The starting design was a 70-residue minibinder whose two helices lay against an AcvB/VirJ family lysyl-phosphatidylglycerol hydrolase from Pedobacter gandavensis. All structures and outcomes here were computed, not measured, and real binding may differ.

Target: MKPVLVLMFLFLLFNKNSAELMDVQPPMALIVERGQPYTGDLPLKLIPANQKNKLPLVFMISGDGGWSRFDQALAEELASKGLSVLGLDAQKYFWKAKTPDQASKDINLALSHYLGSLGKESLVLGGYSFGASIVPFIANRLPANLRAQLKAVISLSPDVSTDFEIHLIDLLNFNSTKNKYNVVAEMKKLMPLVPVSIFGSDEGDKIKSTFLKEGLKVITMEGDHHFDKDYGKIAAVFVKQIPL

Starting design: VSDDDDDDERDRRYDMYREELEMLRELMRELKASDDGDPEAKERMIQFLMLLMMIILQLMEALRRERRRQ

Backbone model:
């Protein structure tokens, strides 16, 4: 590895990032509407479909890497299929351990606002990796009016447990314990709504086998934990799980 | 400068540091996979990259704690 490359990183870290204040208006970024009744500060991204329609709002919780290129590209594919996506940057939100009740309270406020402001009458809860493990807890704690609108719960590469916290140090491959809340038990409480768990074929078999032994619906797609970044195929499989 | 402008700047800086962290994690993965060169130089570079990543993680942690604390 070349030392000059490391020095370039140090230089970049010390560069002031005081762009003109006018660069804070990103044209392609999610825009939360002005004067909205939703006053929460969740780290949300809105990727609207280009056409008005009656398809559900997809609420998508990111992995522990935050709202990355994976999450954005998948959301754009879903939007191209007519599904507006409201994304949660889990890395920013789960900076401190939450309880399922706290996370659900915060998310329910956002869902109520955006379903109304987007004119949506139905909802899909989805998640990737870390977020895939969170969504069943949110689904089980929806108030009755939101639960009646819930069409599907779709988990991309879930785990068997979660602690409702993202430890940034774990990005450096340090061990952390994530066994505080049981994801499998939570998914089973969603019945008769059948949650869908989607795994890559190259992922280890232990989690998938646990889900299958517990009677949970599992779909296997070709690829690794990122499904070989075939966002078009991921989106197609995702949409197929939503009742018409 | 308003509180909303400060929050937007914090989010922009967080996202910048997150991208830099991903670049460093890629470099670390490539470095650890390499069998080339002097083992002592490789270990010193691993330790230096770890220090850089720890500094970036601390900056990210501070920014996300301060994000919309109100």
């Amino acid at each position: 590895m070349k030392p000059v490359l490391v020095l370039m990183f140090l230089f970049l870290l010390f560069n002031k990032n005081s762009a003109e204040l006018m660069d804070v208006q990103p044209p392609m970024a999610l825009i939360v509407e002005r004067g909205q009744p939703y006053t929460g500060d969740l780290p949300l991204k809105l990727i609207p479909a280009n056409q008005k329609n009656k398809l559900p709002l997809v609420f998508m919780i990111s992995g522990d890497g935050g709202w990355s290129r994976f999450d954005q590209a998948l959301a754009e594919e879903l939007a191209s299929k007519g599904l507006s996506v409201l994304g949660l940057d889990a890395q920013k939100y789960f900076w401190k351990a939450k309880t399922p009740d706290q996370a659900s309270k915060d998310i329910n406020l956002a869902l109520s606002h955006y379903l109304g402001s987007l004119g949506k009458e139905s909802l899909v809860l989805g998640g990737y990796s870390f977020g895939a493990s969170i969504v069943p807890f949110i689904a089980n704690r929806l108030p009755a009016n939101l639960r009646a609108q819930l069409k599907a719960v779709i988990s991309l590469s879930p785990d068997v447990s979660t602690d409702f916290e993202i430890h940034l140090i774990d990005l450096l491959n340090f061990n952390s314990t994530k066994n505080k809340y049981n994801v499998v038990a939570e998914m089973k409480k969603l019945m008769p709504l059948v949650p869908v768990s989607i795994f890559g074929s190259d992922e280890g078999d232990k989690i998938k086998s646990t889900f299958l032994k517990e009677g949970l619906k599992v779909i296997t797609m070709e690829g690794d934990h990122h499904f070989d970044k075939d966002y078009g195929k991921i989106a197609a499989v995702f949409v197929k799980q939503i009742p018409l | 400068v308003s509180d909303d402008d400060d929050d937007d700047e914090r989010d922009r800086r967080y996202d910048m540091y997150r991208e830099e962290l991903e670049m460093l994690r890629e470099l670390m993965r490539e470095l650890k996979a390499s069998d080339d060169g002097d083992p002592e130089a490789k270990e010193r570079m691993i330790q230096f990259l770890m220090l850089l990543m720890m500094i970036i993680l601390q900056l990210m942690e501070a920014l996300r704690r301060e994000r919309r604390r109100q």

On the binder's first helix, Y14, D15 and R18 met a polar patch formed by target D89, Q91 and K92. The second helix covered target W95, L168, I169 and L172, and both helices touched the target's hydrophobic N-terminal stretch.

The first variant changed the second helix: L to K at position 59, E to N at 61, R to M at 64 and R to E at 68. Only R64 had been firmly engaged, hydrogen-bonding to the target's backbone and touching its W95 and L168. The predicted consequence was strengthened binding, and the edits were kept. N61 hydrogen-bonded to target W95, M64 lay against it, and E68 formed a salt bridge with target K96; any of these may have helped.

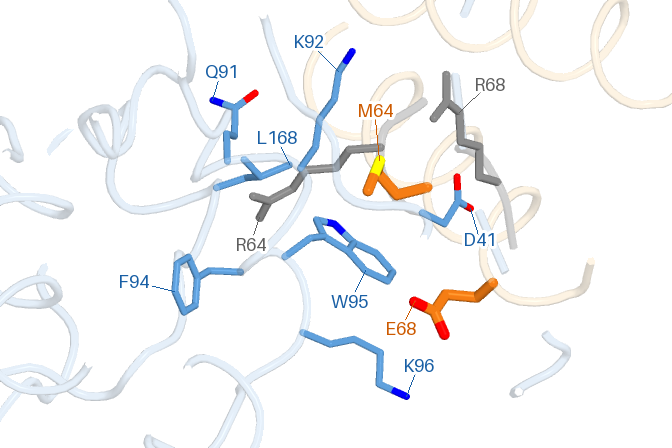
R to M at 64 and R to E at 68 near target W95 and K96, with old side chains gray, new ones orange and target residues blue. Dashes in these pictures mark polar contacts in a single prediction; the description keeps to bonds found in a majority of the models.

Next came Y to I at position 17, which had grazed target N17, and Q to M at 70, which had no partner. The complex was predicted to form far less readily. Neither new residue made steady contact, but the binder shifted and lost packing against target I169 and L171, a possible cause.

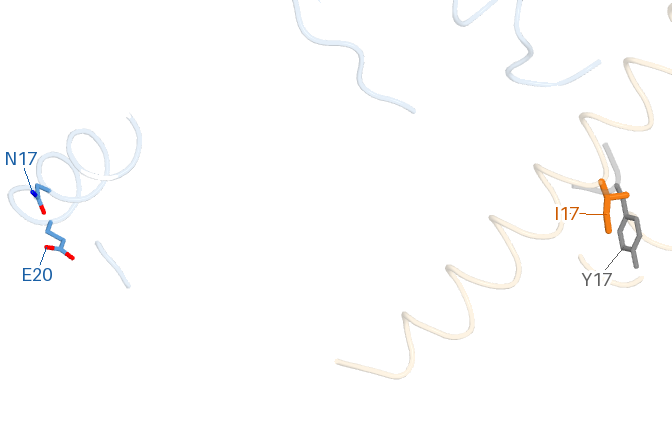
Y to I at 17 near target N17 and E20.

D to Y at position 15 and R to F at 25 replaced a salt bridge to target K92 and a hydrogen bond to target L171's backbone. Bearing these edits, the binder was expected to bind far less strongly. No reliable pose emerged, perhaps because aromatic rings could not reproduce those polar links.

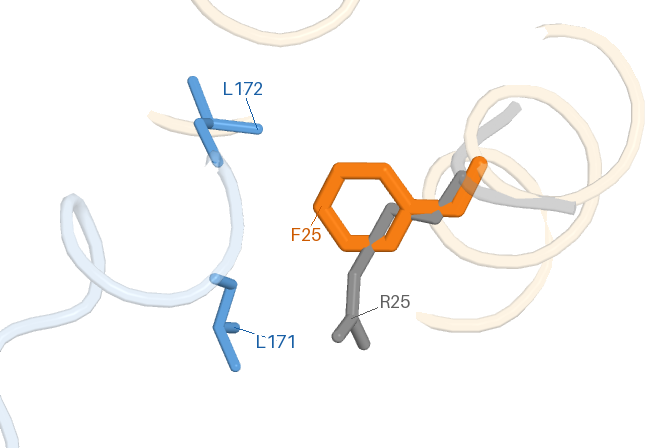
R to F at 25 near target L171 and L172.

R to L at position 18 came with R to K at 65. R18 had bonded to target D89 and Q91, and R65 had rested on target W95. The pair was predicted to impair binding severely. The binder's placement was uncertain, though leucine's inability to make polar contacts offers a possible explanation.

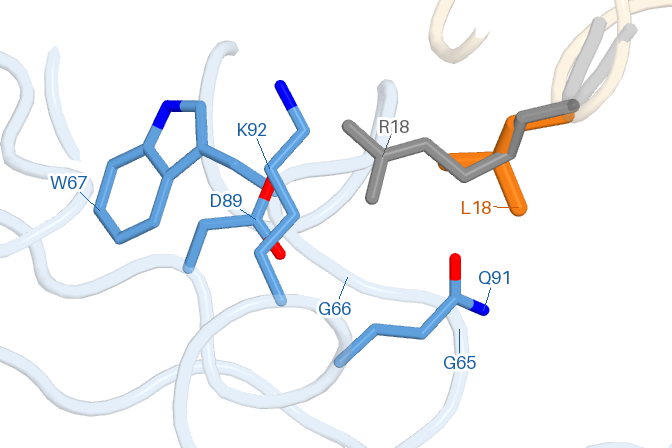
R to L at 18 near target D89 and Q91.

R to N at position 13 altered an unengaged residue, while E to N at 19 altered one paired with target R69. With these introduced, we saw much looser modelled binding. Neither asparagine found a partner, and the lost salt bridge may have mattered.

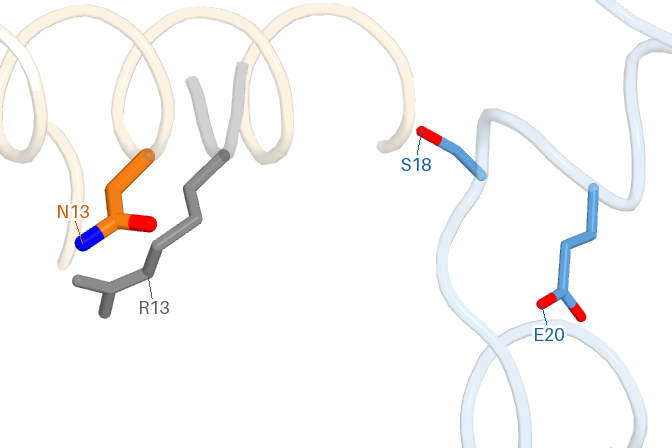
R to N at 13 near target S18 and E20.

R to M at position 18, the partner of target D89 and Q91, accompanied E to Q at 20, which had brushed target N17. The computed consequence was greatly weakened binding. There was no dependable pose, and methionine, like leucine, may be too nonpolar for this patch.

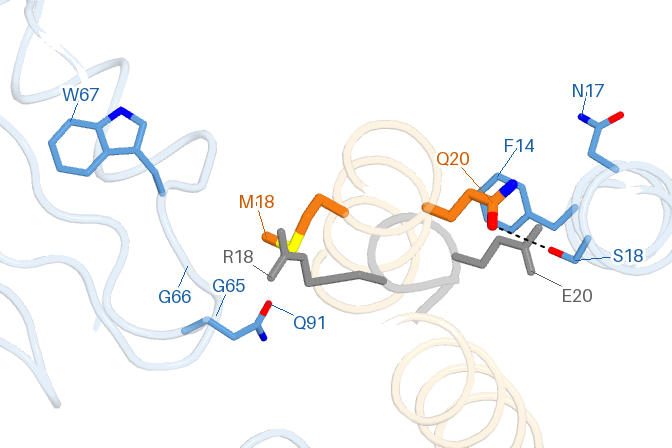
R to M at 18 and E to Q at 20 near target N17 and Q91.

R to Y at position 29 and I to P at 55 changed residues without steady contacts. The complex was expected to form more readily, making this the best design so far. The binder shifted, with Y29 hydrogen-bonding to target D224 and E26 pairing with target K229. These links plausibly helped, although proline, which tends to bend helices, may also have contributed.

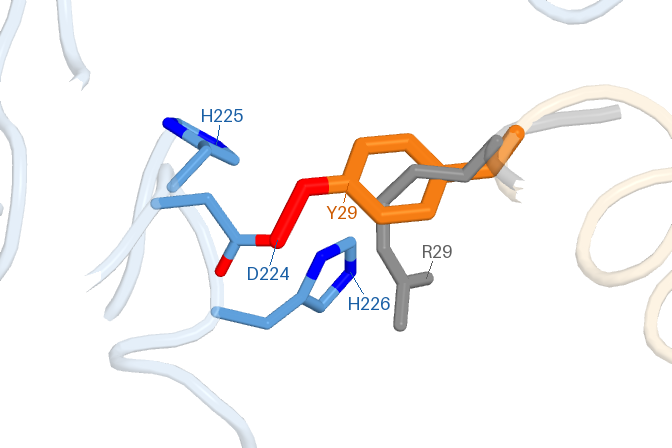
R to Y at 29 near target D224 and H226.

Another variant combined D to A at position 11, R to E at 18, E to D at 22 and M to F at 50. R18 had engaged target D89 and Q91, and E22 target S68 and R69; the others made only glancing contact. This binder was predicted to bind far less strongly. It could not be placed reliably, possibly because E18 repelled target D89.

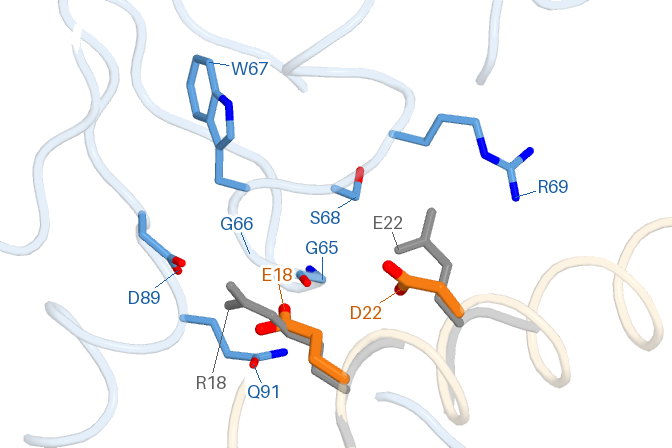
R to E at 18 and E to D at 22 near target R69 and D89.

M to K at position 50 and L to I at 57 followed. M50 had skimmed target L172 and N173, while L57 had covered target L168, I169 and L172. The edits were predicted to improve binding and were carried forward. I57 kept those partners and K50 settled against target L172, suggesting a closer fit, since lysine's long carbon chain can also pack.

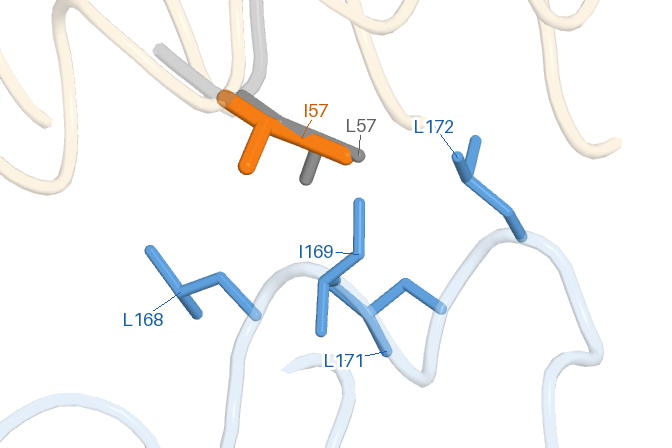
L to I at 57 near target L168, I169 and L172.

Then came R to K at position 18, E to W at 22, K to Y at 32 and M to L at 53. Their target contacts had included Q91, R69, N173 (faintly) and L172, respectively. The prediction showed much looser binding. K18 kept the salt bridge to target D89 but lost the bond to Q91, and W22 traded a salt bridge for packing and a hydrogen bond. Those losses may have outweighed gains such as Y32 touching target F174.

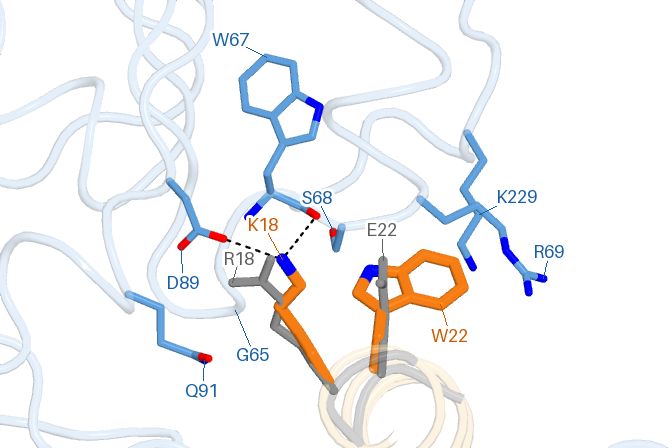
R to K at 18 and E to W at 22 near target R69, D89 and Q91.

R to N at position 18 and R to Q at 67 replaced arginines bonded to target D89 and Q91 and to target K92's backbone, respectively. The predicted consequence was preserved binding, and the edits were not adopted. Q67 lost contact, but N18 hydrogen-bonded to target G65 and Q91, suggesting that such bonds could substitute for charge.

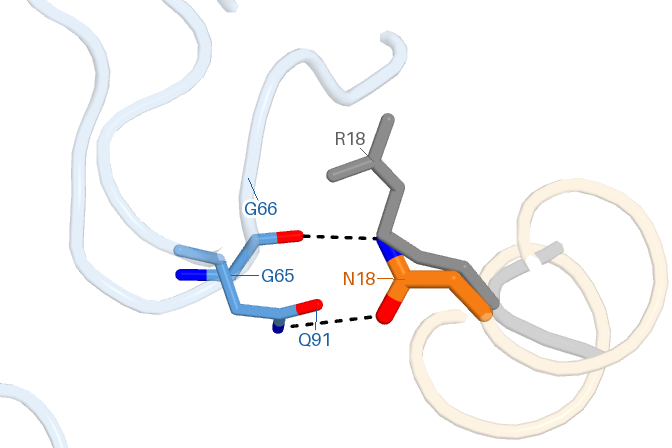
R to N at 18 near target G65 and Q91.

Y to M at position 14 accompanied K to N at 32. Y14 had hydrogen-bonded to target Q91 and leaned on K92, while binder K32 had grazed target N173. The modelled complex formed far less readily. N32 reached target F174, but M14 scarcely made contact and binder D15 lost its salt bridge, so tyrosine may have steadied this end.

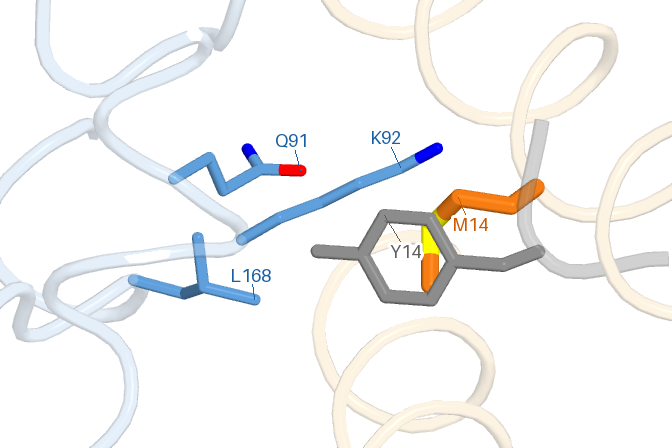
Y to M at 14 near target Q91 and K92.

E to N at position 22 replaced the partner of target R69, and A to K at 33 lengthened an unengaged side chain. Bearing both, the binder was predicted to bind more strongly and became the best design so far. N22 hydrogen-bonded to target G65's backbone, while K33 and R25 paired with target D224 and D64, respectively. Better charge matching is a plausible reason.

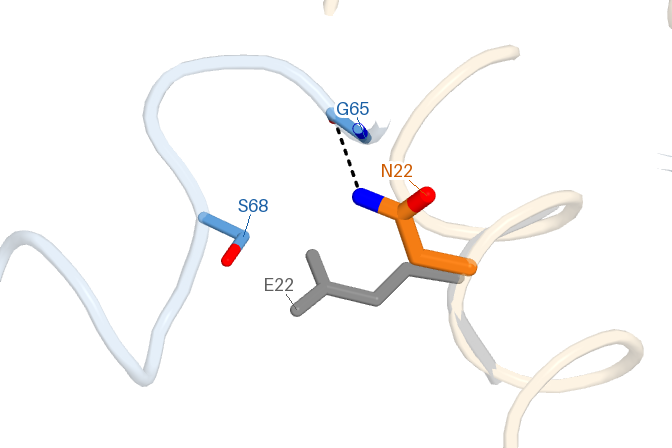
E to N at 22 near target G65 and S68.

N to T at position 22 and N to I at 61 changed the hydrogen-bond partners of target G65 and W95. This was expected to impair binding. T22 had no steady contact and I61 retained only packing on target L168, suggesting that one or both amides had been useful.

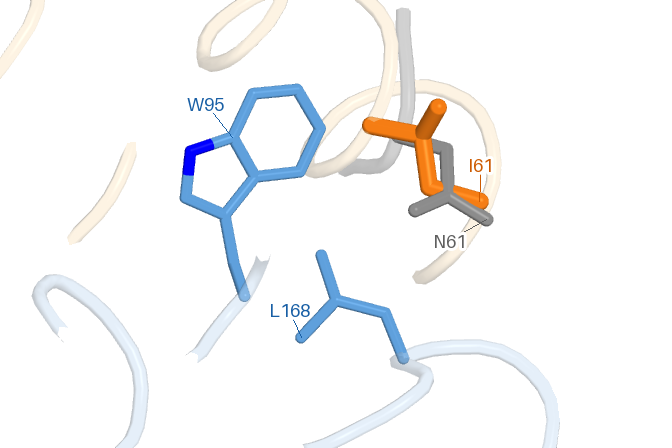
N to I at 61 near target W95 and L168.

D to K at position 7, outside the interface, came with R to Q at 18, which had contacted target G66, D89 and Q91. We saw steady predicted binding, and the edits were left behind. Q18 hydrogen-bonded to target D89 and Q91, again suggesting that a neutral amide could serve here.

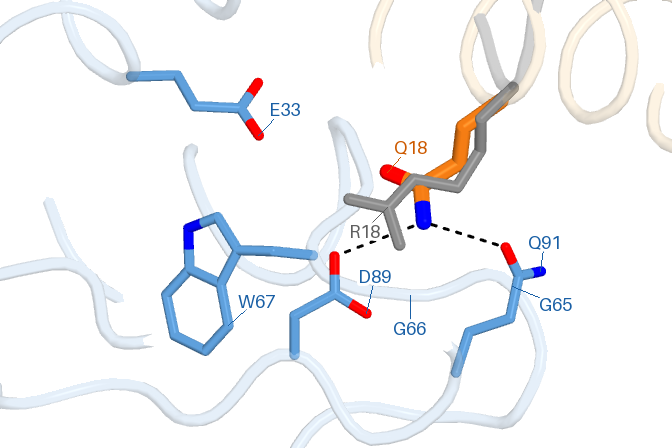
R to Q at 18 near target D89 and Q91.

L to G at positions 49 and 52 removed side chains with no steady target contact. The computed consequence was weakened binding. The glycines made no contact either, so direct interactions do not explain it; their flexibility may have destabilized the helix.

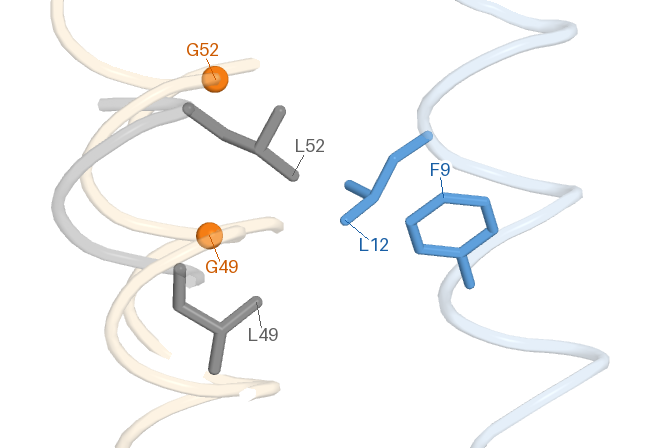
L to G at 49 and 52 near target F9 and L12.

R to E at position 18 and M to T at 64 changed residues touching target D89 and Q91, and target K92 and W95, respectively. The complex was expected to form far less readily. No trustworthy pose resulted; charge repulsion, reduced packing or both could be responsible.

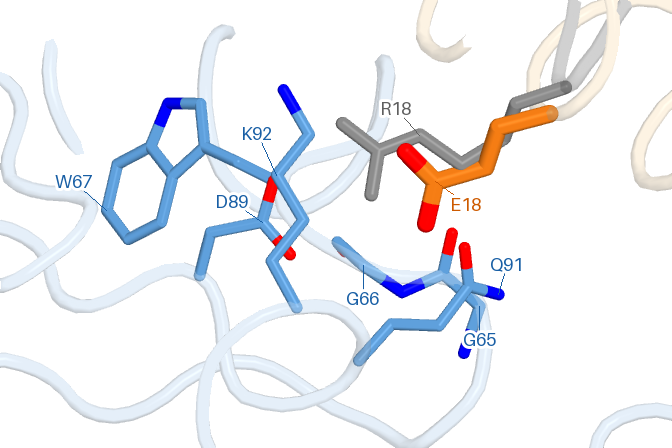
R to E at 18 near target D89, Q91 and K92.

R to H at position 25 came with K to D at 50. R25 had engaged target D64, L171 and F174, and K50 target L172 and N173. So edited, the binder was predicted to bind less strongly. D50 kept both neighbors, but H25 retained only packing on target L171, perhaps lacking the reach and charge to pair with target D64.

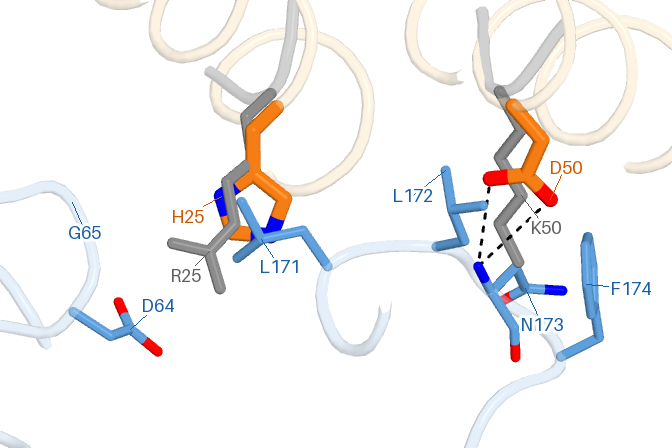
R to H at 25 and K to D at 50 near target D64, L171 and N173.

The best design overall carried N22, Y29, K33, K50, P55, I57, K59, N61, M64 and E68. It had a confidently modelled interface and was predicted to bind far better than the start.

Final design: VSDDDDDDERDRRYDMYREELNMLRELMYELKKSDDGDPEAKERMIQFLKLLMMPIIQKMNALMRERERQ

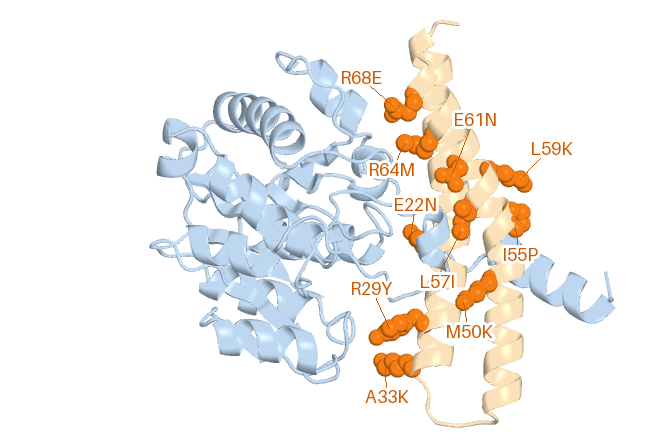
The final complex, with the target pale blue, the binder pale orange and side chains that differ from the start as orange spheres.

For this target, the predictions favor a first helix rich in polar contacts: tyrosine at 14, an acid at 15, and arginine or an amide at 18, facing target D89, Q91 and K92. Farther along, they favor asparagine at 22 for target G65, arginine at 25 for target D64, and tyrosine at 29 and lysine at 33 for target D224. On the second helix, they favor lysine at 50 and hydrophobic side chains at 53, 57 and 60 over target L168, I169 and L172, with asparagine at 61, methionine at 64 and glutamate at 68 around target W95 and K96.

Because edits came in groups, these individual preferences remain inferences. The predictions argue against hydrophobic or acidic residues at 18, and possibly lysine there, as well as rings at 25, loss of the tyrosine at 14, and glycines within the second helix.